# Designing a nanobody against an Imm31 family immunity protein

The target is an Imm31 family immunity protein from Pseudomonadota, or possibly one domain of it: MEYFERVKILSKDPNLSELDSREGVVIGFSETSASIWCAIYVDGKTWMIQENDLVRLGDKVDPQTIYPPSTA

The starting nanobody, numbered sequentially rather than by an antibody scheme: QVQLVESGGGLVQPGGSLRLSCAASGFTFSSYYMYWVRQAPGKGPEWLSHMDRNGRITKYTDSVKGRFTISRDNAKNTLYLQMNSLKPDDTAVYYCVAGEEYTYSELYWGQGTQVTVSS

This is the structural model for those sequences.
């Protein structure tokens, strides 16, 4: 998994049901003691999703198109 | 309501140091993974460092390893980033980010604090 890759969320976890089958962009990584988690940018929000729940789509986006979410 | 407020940014000369703070409220700070992320003009976000809930796991991206130190004080609900040996390439808006462990979660971002490293 690489920065700015397009990915598809594909998971049987009920907590991911709203996001399942949606597409996003990898914008970060977090390593836990057990797994690698990816920060996925989907429609202006960022979600932490395990690498195993993601399918790589084979292309990347321009990093300049990605902006941190506004909280204001 | 989750709030993250960064402070401590500013203008500094190359080789200088800054310490950023992130004051957290609206969630159980000691149960969250914390992250520092920066975004330089014209670039995408760069994930610099993260720390688990008790400070036992810390990770750094290669560009800042050995120069930046992440820490947290769970009694004060505050995350810190000590930045040493600053370079012009470190110029960016720095964001504090929070997320829960063990399930997917929405990540929460602060408003950012500007760091400018220039002679």
């Amino acid at each position: 998994m690489e920065y700015f890759e397009r990915v598809k969320i594909l998971s049987k976890d009920p907590n991911l049901s709203e996001l399942d089958s949606r597409e996003g962009v990898v914008i970060g990584f977090s390593e836990t003691s057990a797994s690698i988690w990816c920060a996925i940018y989907v429609d202006g929000k960022t979600w932490m999703i395990q690498e195993n729940d993601l399918v790589r789509l084979g292309d990347k986006v321009d990093p300049q198109t990605i902006y941190p979410p506004s909280t204001a | 309501q989750v709030q993250l407020v960064e402070s401590g940014g500013g203008l500094v000369q190359p080789g200088g140091s800054l310490r950023l703070s992130c004051a957290a409220s609206g969630f159980t700070f000691s149960s969250y993974y914390m992250y520092w992320v920066r975004q330089a003009p014209g670039k995408g976000p760069e994930w610099l460092s993260h720390m688990d809930r008790n400070g036992r796991i810390t990770k750094y991206t290669d560009s800042v390893k050995g120069r930046f130190t992440i820490s947290r004080d769970n009694a004060k609900n505050t995350l810190y980033l000590q930045m040493n040996s600053l370079k012009p390439d470190d110029t960016a808006v720095y964001y504090c980010v929070a997320g829960e462990e063990y399930t997917y979660s929405e990540l929460y971002w602060g408003q950012g604090t500007q760091v400018t490293v220039s002679s």

All structures and binding outcomes here are computed predictions, with no experiment behind them.

Design 1. Q: Is Y35W+Y102N predicted to improve binding? In the starting binder, our first incumbent, Y35 in CDR1 hydrogen-bonds to target S30 and rests against S30 and M48, while Y102 in CDR3 grazes target W37. A: No, it's roughly neutral, and neither change is kept. W35 retains only target M48, and N102 makes no lasting contact.

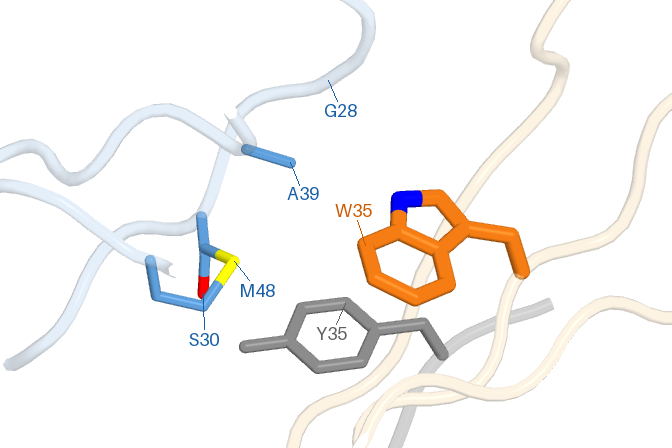
Y35W beside target G28, S30, A39 and M48, with the old side chain gray, the new one orange and target residues blue. Dashes in these pictures mark polar contacts in a single prediction; some don't hold up in repeat predictions, and the text doesn't count them.

Design 2. Q: Does Y102I, replacing the tyrosine that grazes target W37, make the modelled binder stickier? A: Yes, stickier, and it becomes the incumbent. I102 only brushes target W37 and M48, so the benefit probably comes through its neighbours. Binder T103 gains a hydrogen bond to the target Q50 backbone, and binder Y104 gains contact with target S11 and a backbone bond to M48.

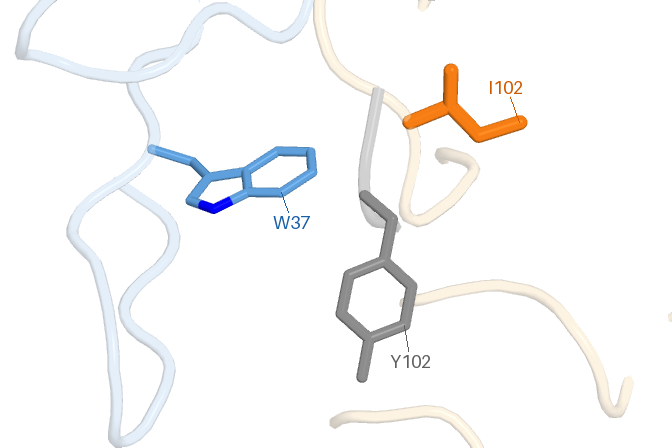
Y102I beside target W37.

Design 3. Q: Would I57T be preferred over the incumbent for engaging the target? I57, in CDR2, lightly touches target E31. A: No; neither is predicted to bind better, so the incumbent stays. T57 has no steady partner, suggesting that the light touch contributes little.

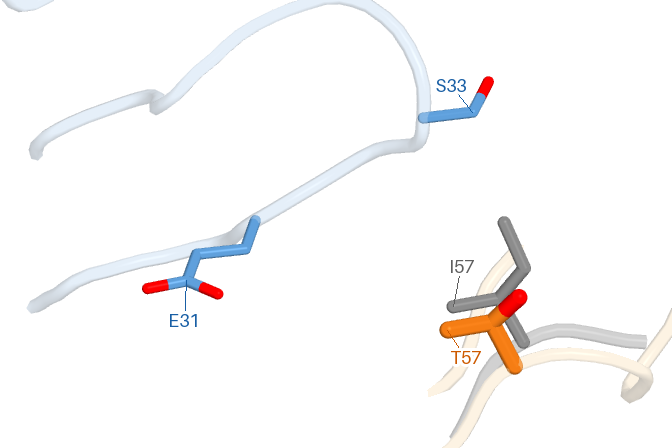
I57T near target E31 and S33.

Design 4. Q: Does Y33S+I57S make this a weaker binder? Y33 in CDR1 leans on target T32, and I57 skims target E31. A: Yes, far weaker in the prediction. Neither serine holds a contact, and binder Y35 and H50 lose interactions with target S30, while binder T103 loses its bond to target Q50. Since position 57 tolerates threonine, losing the aromatic ring is the likelier cause, though it isn't tested alone.

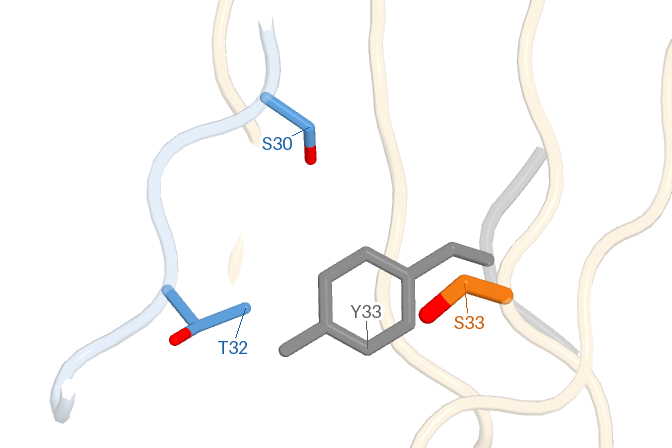
Y33S with target S30 and T32.

Design 5. Q: Does T103D+L107K compromise binding relative to the incumbent? In CDR3, T103 contacts target W37 and bonds to the Q50 backbone. L107 nestles against target A39, T46 and M48, pairing backbones with T46. A: Yes, predicted binding suffers badly, and no reliable bound arrangement emerges. Putting charges against largely nonpolar surfaces may be too costly, but either change could be responsible.

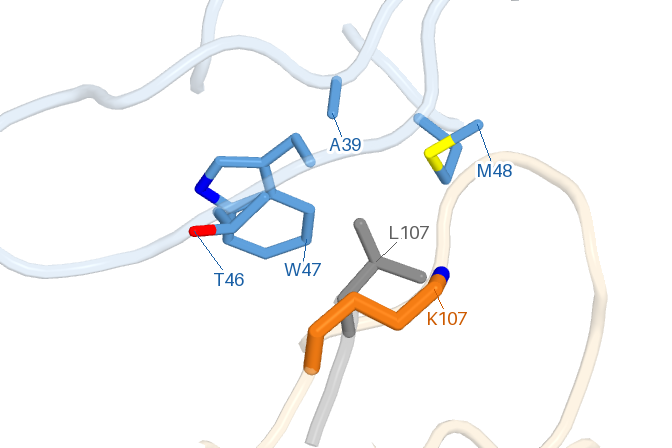
L107K with target A39, T46, W47 and M48.

Design 6. Q: Does E100W+S105W in CDR3 improve binding? E100 just reaches target M48, and S105 shares a backbone hydrogen bond with it. A: No, predicted binding is much worse. W105 keeps that bond and lies against target W37 and M48, while W100 finds no stable partner. Among other shifts, binder T103 trades target Q50 for N15, and Y104 loses its packing against target S11. The added bulk may displace the loop.

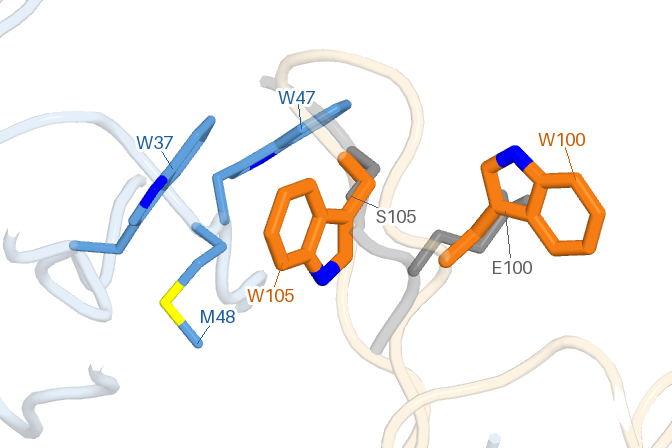
S105W and E100W with target W37, W47 and M48.

Design 7. Q: Does H50G make the binder stickier? H50 in CDR2 sits against target S30 and hydrogen-bonds to the E31 backbone. A: No, it is predicted to be less sticky. Glycine makes neither contact, and the bonds from binder Y35 to target S30 and binder T103 to target Q50 also disappear. Some new packing elsewhere apparently cannot replace a side chain here.

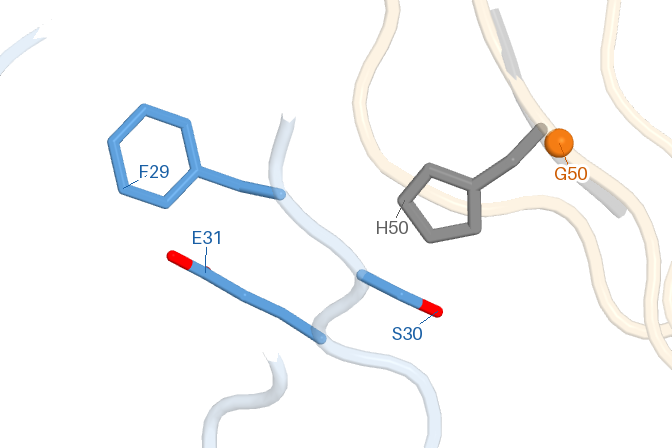
H50G beside target F29, S30 and E31.

Design 8. Q: Would Y104D+E106D be preferred over the incumbent? Y104 hydrogen-bonds to target S11, D53 and the M48 backbone, and lies against L16, L19 and I49. Binder E106 rests on target W47. A: No, the incumbent is expected to bind far better. The variant cannot be placed with confidence. Two short acidic side chains may cover these hydrophobic residues poorly, and D104 might repel target D53.

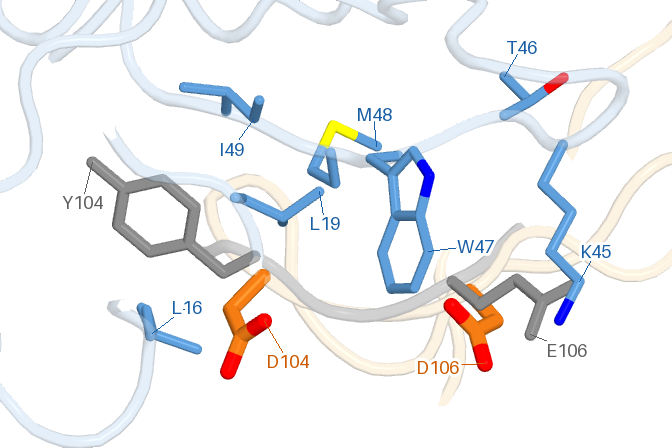
Y104D and E106D laid onto the earlier design's pose, with target L16, L19, W47 and I49.

Design 9. Q: Does K59N+I102Y+S105F weaken the binder? K59 in CDR2 grazes target E31, I102 brushes target W37 and M48, and S105 pairs backbones with M48. A: Yes, modelled binding is far weaker. N59 loses contact, Y102 skims target W37, and F105 keeps its backbone bond while pressing on W37 and M48. The neighbouring contacts gained in design 2 vanish, as might be expected from restoring Y102, although bulk at 105 may also hurt.

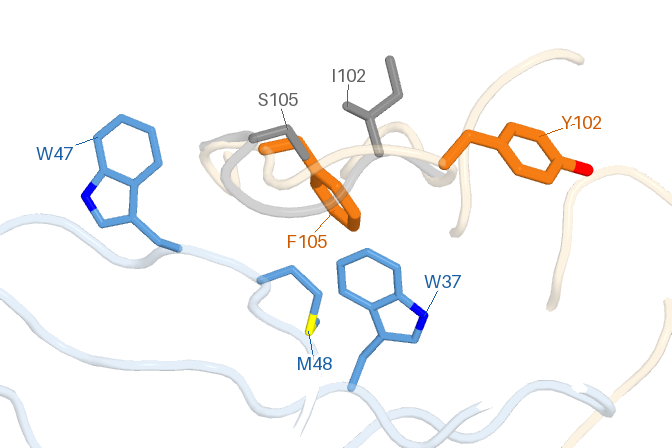
S105F and I102Y with target W37, W47 and M48.

Design 10. Q: Does Y104F+E106G compromise binding? Y104 hydrogen-bonds to target S11 and D53 beside a hydrophobic patch, and E106 lies on target W47. A: Yes, severely, according to the prediction, which yields no dependable complex. Phenylalanine lacks tyrosine's hydroxyl, while glycine removes a side chain and loosens the backbone. Either could unsettle CDR3.

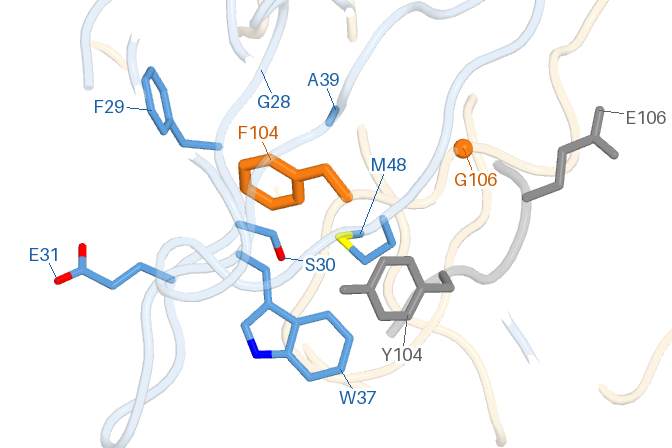
Y104F and E106G laid onto the earlier design's pose, with target S30, W37, A39 and M48.

Design 11. Q: Does T103M+Y104N improve binding? T103 touches target W37 and bonds to the Q50 backbone, while Y104 spans target S11, L16, L19, I49 and D53. A: Yes, predicted binding improves, making this the incumbent. N104 hydrogen-bonds to target D13, D53 and the Q50 backbone, bonds to N15 through its own backbone, and still contacts L16 and I49. M103 only brushes target N15, W37 and M48. The asparagine's polar network is a plausible explanation, but the two changes aren't separated.

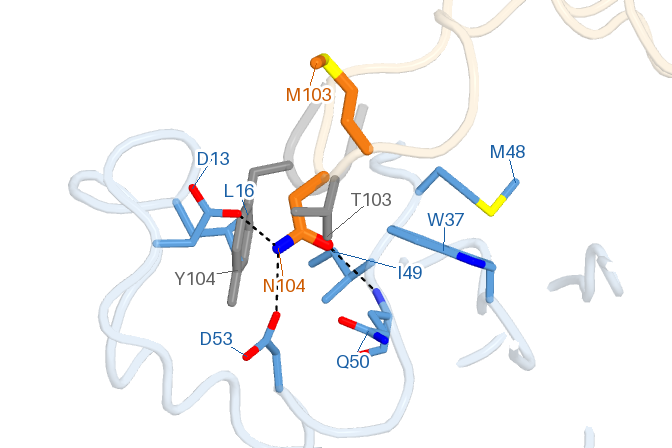
Y104N and T103M with target D13, L16, W37, I49, Q50 and D53.

Design 12. Q: Does Y35W alone make the binder stickier? Y35 now rests against target S30 and M48. A: No, less sticky in the model. W35 touches the same two residues, and binder W47 even gains a hydrogen bond to the target I27 backbone. The contacts don't explain the decline.

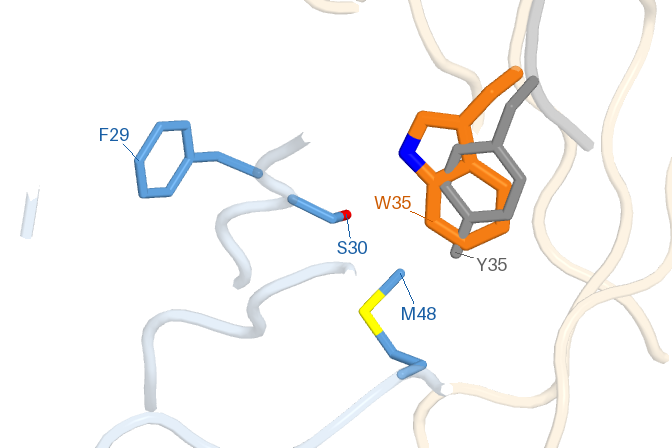
Y35W beside target F29, S30 and M48.

Design 13. Q: Would H50E+I57T+E101G be preferred over the incumbent? H50 leans on target S30, I57 grazes target E31, and E101 in CDR3 has no regular partner. A: Yes, it is predicted to bind better, and all three changes carry forward. E50 keeps the contact with target S30 and adds a hydrogen bond, while binder L107 regains target A39, lost in design 11. T57 and G101 make no lasting contacts. A carboxylate suits a serine hydroxyl, but G101 could also help by freeing the loop.

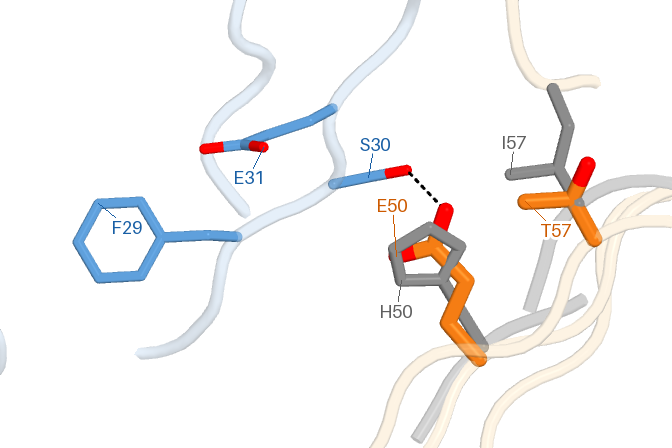
H50E and I57T with target F29, S30 and E31.

Design 14. Q: Does E50Q+N104I make this a weaker binder? E50 hydrogen-bonds to target S30, and N104 to target D13, N15, Q50 and D53. A: Yes, computed binding is much weaker. Q50 still touches target S30 but bonds to the E31 backbone instead. I104 meets target L16 and W37 and makes none of asparagine's hydrogen bonds. That looks like the larger loss, though Q50 may share the blame.

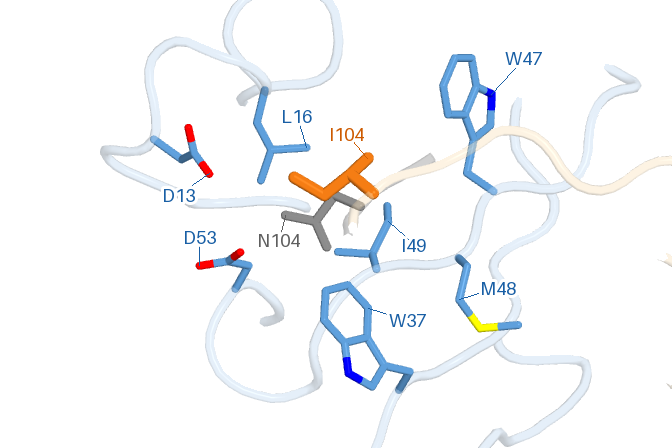
N104I with target D13, L16, W37, I49 and D53.

Design 15. Q: Does K59Y+M103W+L107Y compromise binding? K59 forms a salt bridge with target E31, M103 skims target N15, W37 and M48, and L107 fits among target A39, T46, W47 and M48. A: Yes, predicted binding falls sharply, with no convincing docked structure. Tyrosine cannot form the salt bridge, and three new aromatic side chains may crowd the interface.

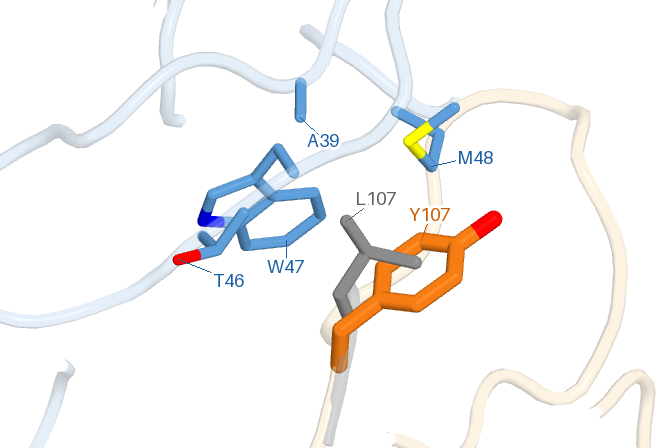
L107Y with target A39, T46, W47 and M48.

Design 16. Q: Does Y35W+N54S improve binding? Y35 contacts target S30 and M48, while N54 in CDR2 has no steady partner. A: No, the prediction is roughly neutral, and the incumbent stays. W35 keeps only target M48, and S54 remains unengaged. Binder I102 settles against target T32 and W37, while K59 swaps its salt bridge for a bond to the target E31 backbone. Binder W47 and E50 lose some packing, so gains and losses may cancel.

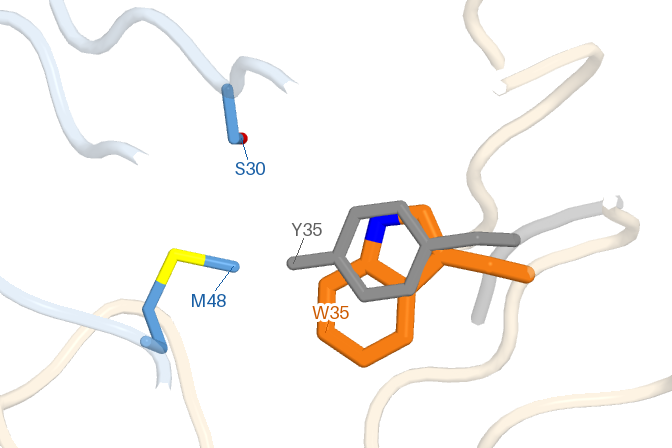
Y35W with target S30 and M48.

Design 17. Q: Does L107G make the binder stickier? The leucine lies against target A39, T46, W47 and M48 and pairs backbones with T46. A: No, it is predicted to be far less sticky. G107 preserves the backbone bond but loses all the packing. This single change is the clearest sign that the leucine side chain matters, probably as a hydrophobic anchor that also steadies the loop.

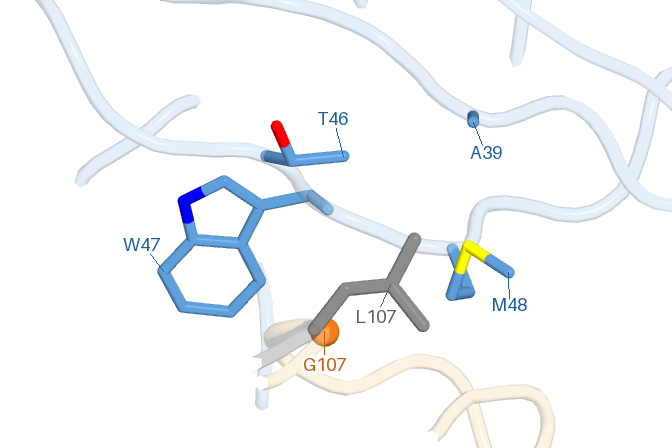
L107G with target A39, T46, W47 and M48.

Design 18. Q: Would E50D+N104I+L107F be preferred over the incumbent? E50 bonds to target S30, N104 to target D13, N15, Q50 and D53, and L107 covers the patch around target M48. A: No, the incumbent's predicted binding is far better, and the variant's placement is uncertain. Shorter reach at 50, lost polarity at 104 and a rigid ring at 107 could each contribute.

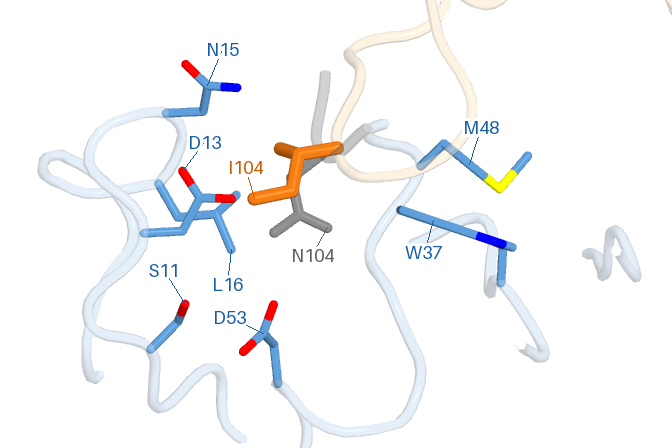
N104I laid onto the earlier design's pose, with target D13, N15, L16 and D53.

Design 19. Q: Does E106N+L107T weaken the binder? E106 rests on target W47, and L107 on target A39, T46, W47 and M48. A: Yes, it is far weaker as modelled. N106 still contacts target W47. T107 adds a hydrogen bond to the target T46 backbone but loses A39 and W47, and binder W109 loses its bond to target T46. The extra polar contact seems a poor substitute for leucine's coverage, although removing the charge at 106 may matter too.

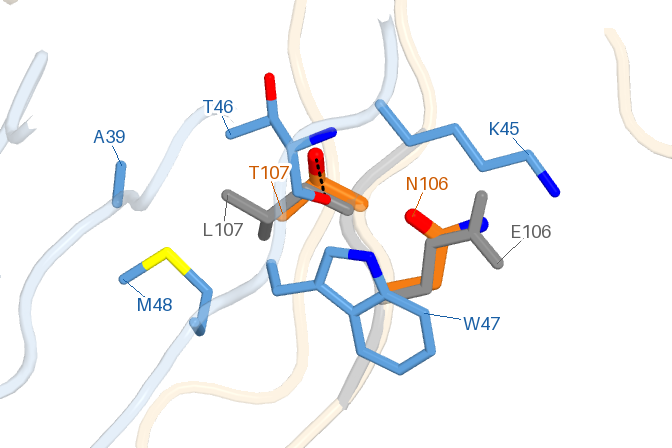
L107T and E106N with target A39, K45, T46, W47 and M48.

The best overall is design 13, which carries H50E+I57T+E101G+Y102I+T103M+Y104N. It has a confidently modelled interface and is predicted to bind far better than the starting nanobody.

Its sequence: QVQLVESGGGLVQPGGSLRLSCAASGFTFSSYYMYWVRQAPGKGPEWLSEMDRNGRTTKYTDSVKGRFTISRDNAKNTLYLQMNSLKPDDTAVYYCVAGEGIMNSELYWGQGTQVTVSS

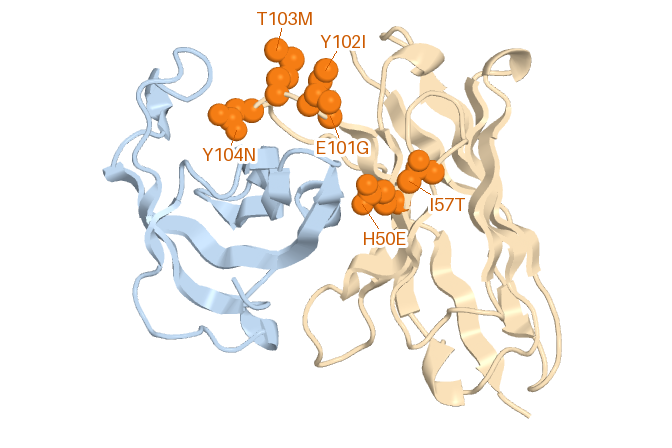
The whole final complex, with the target pale blue, the binder pale orange and side chains that differ from the start as orange spheres.

So what does this target want? In CDR3, the predictions favor backbone pairing from binder positions 105 and 107 to target M48 and T46, with leucine at 107 covering target A39, T46, W47 and M48. They favor isoleucine over tyrosine at 102 and, alongside M103, a compact hydrogen-bonding asparagine at 104 that reaches target D13 and D53. Binder E106 rests on target W47.

Elsewhere, the favored design places Y35 and E50 against target S30, with a positive K59 opposite target E31. The framework, never changed here, supplies much of the remaining surface: binder W47 lies on target Y3, I27, G28 and A39, while binder Q39, G42, P45, Y95 and W109 meet the target stretch from Q64 to P69.

The predictions argue most directly against glycine at binder positions 50 or 107, and tryptophan at 35 brings no gain. With less certainty, because the changes come in combinations, they also disfavor charged, polar or aromatic replacements for L107, large rings at 105, serine at 33, and acidic or purely hydrophobic side chains at 104.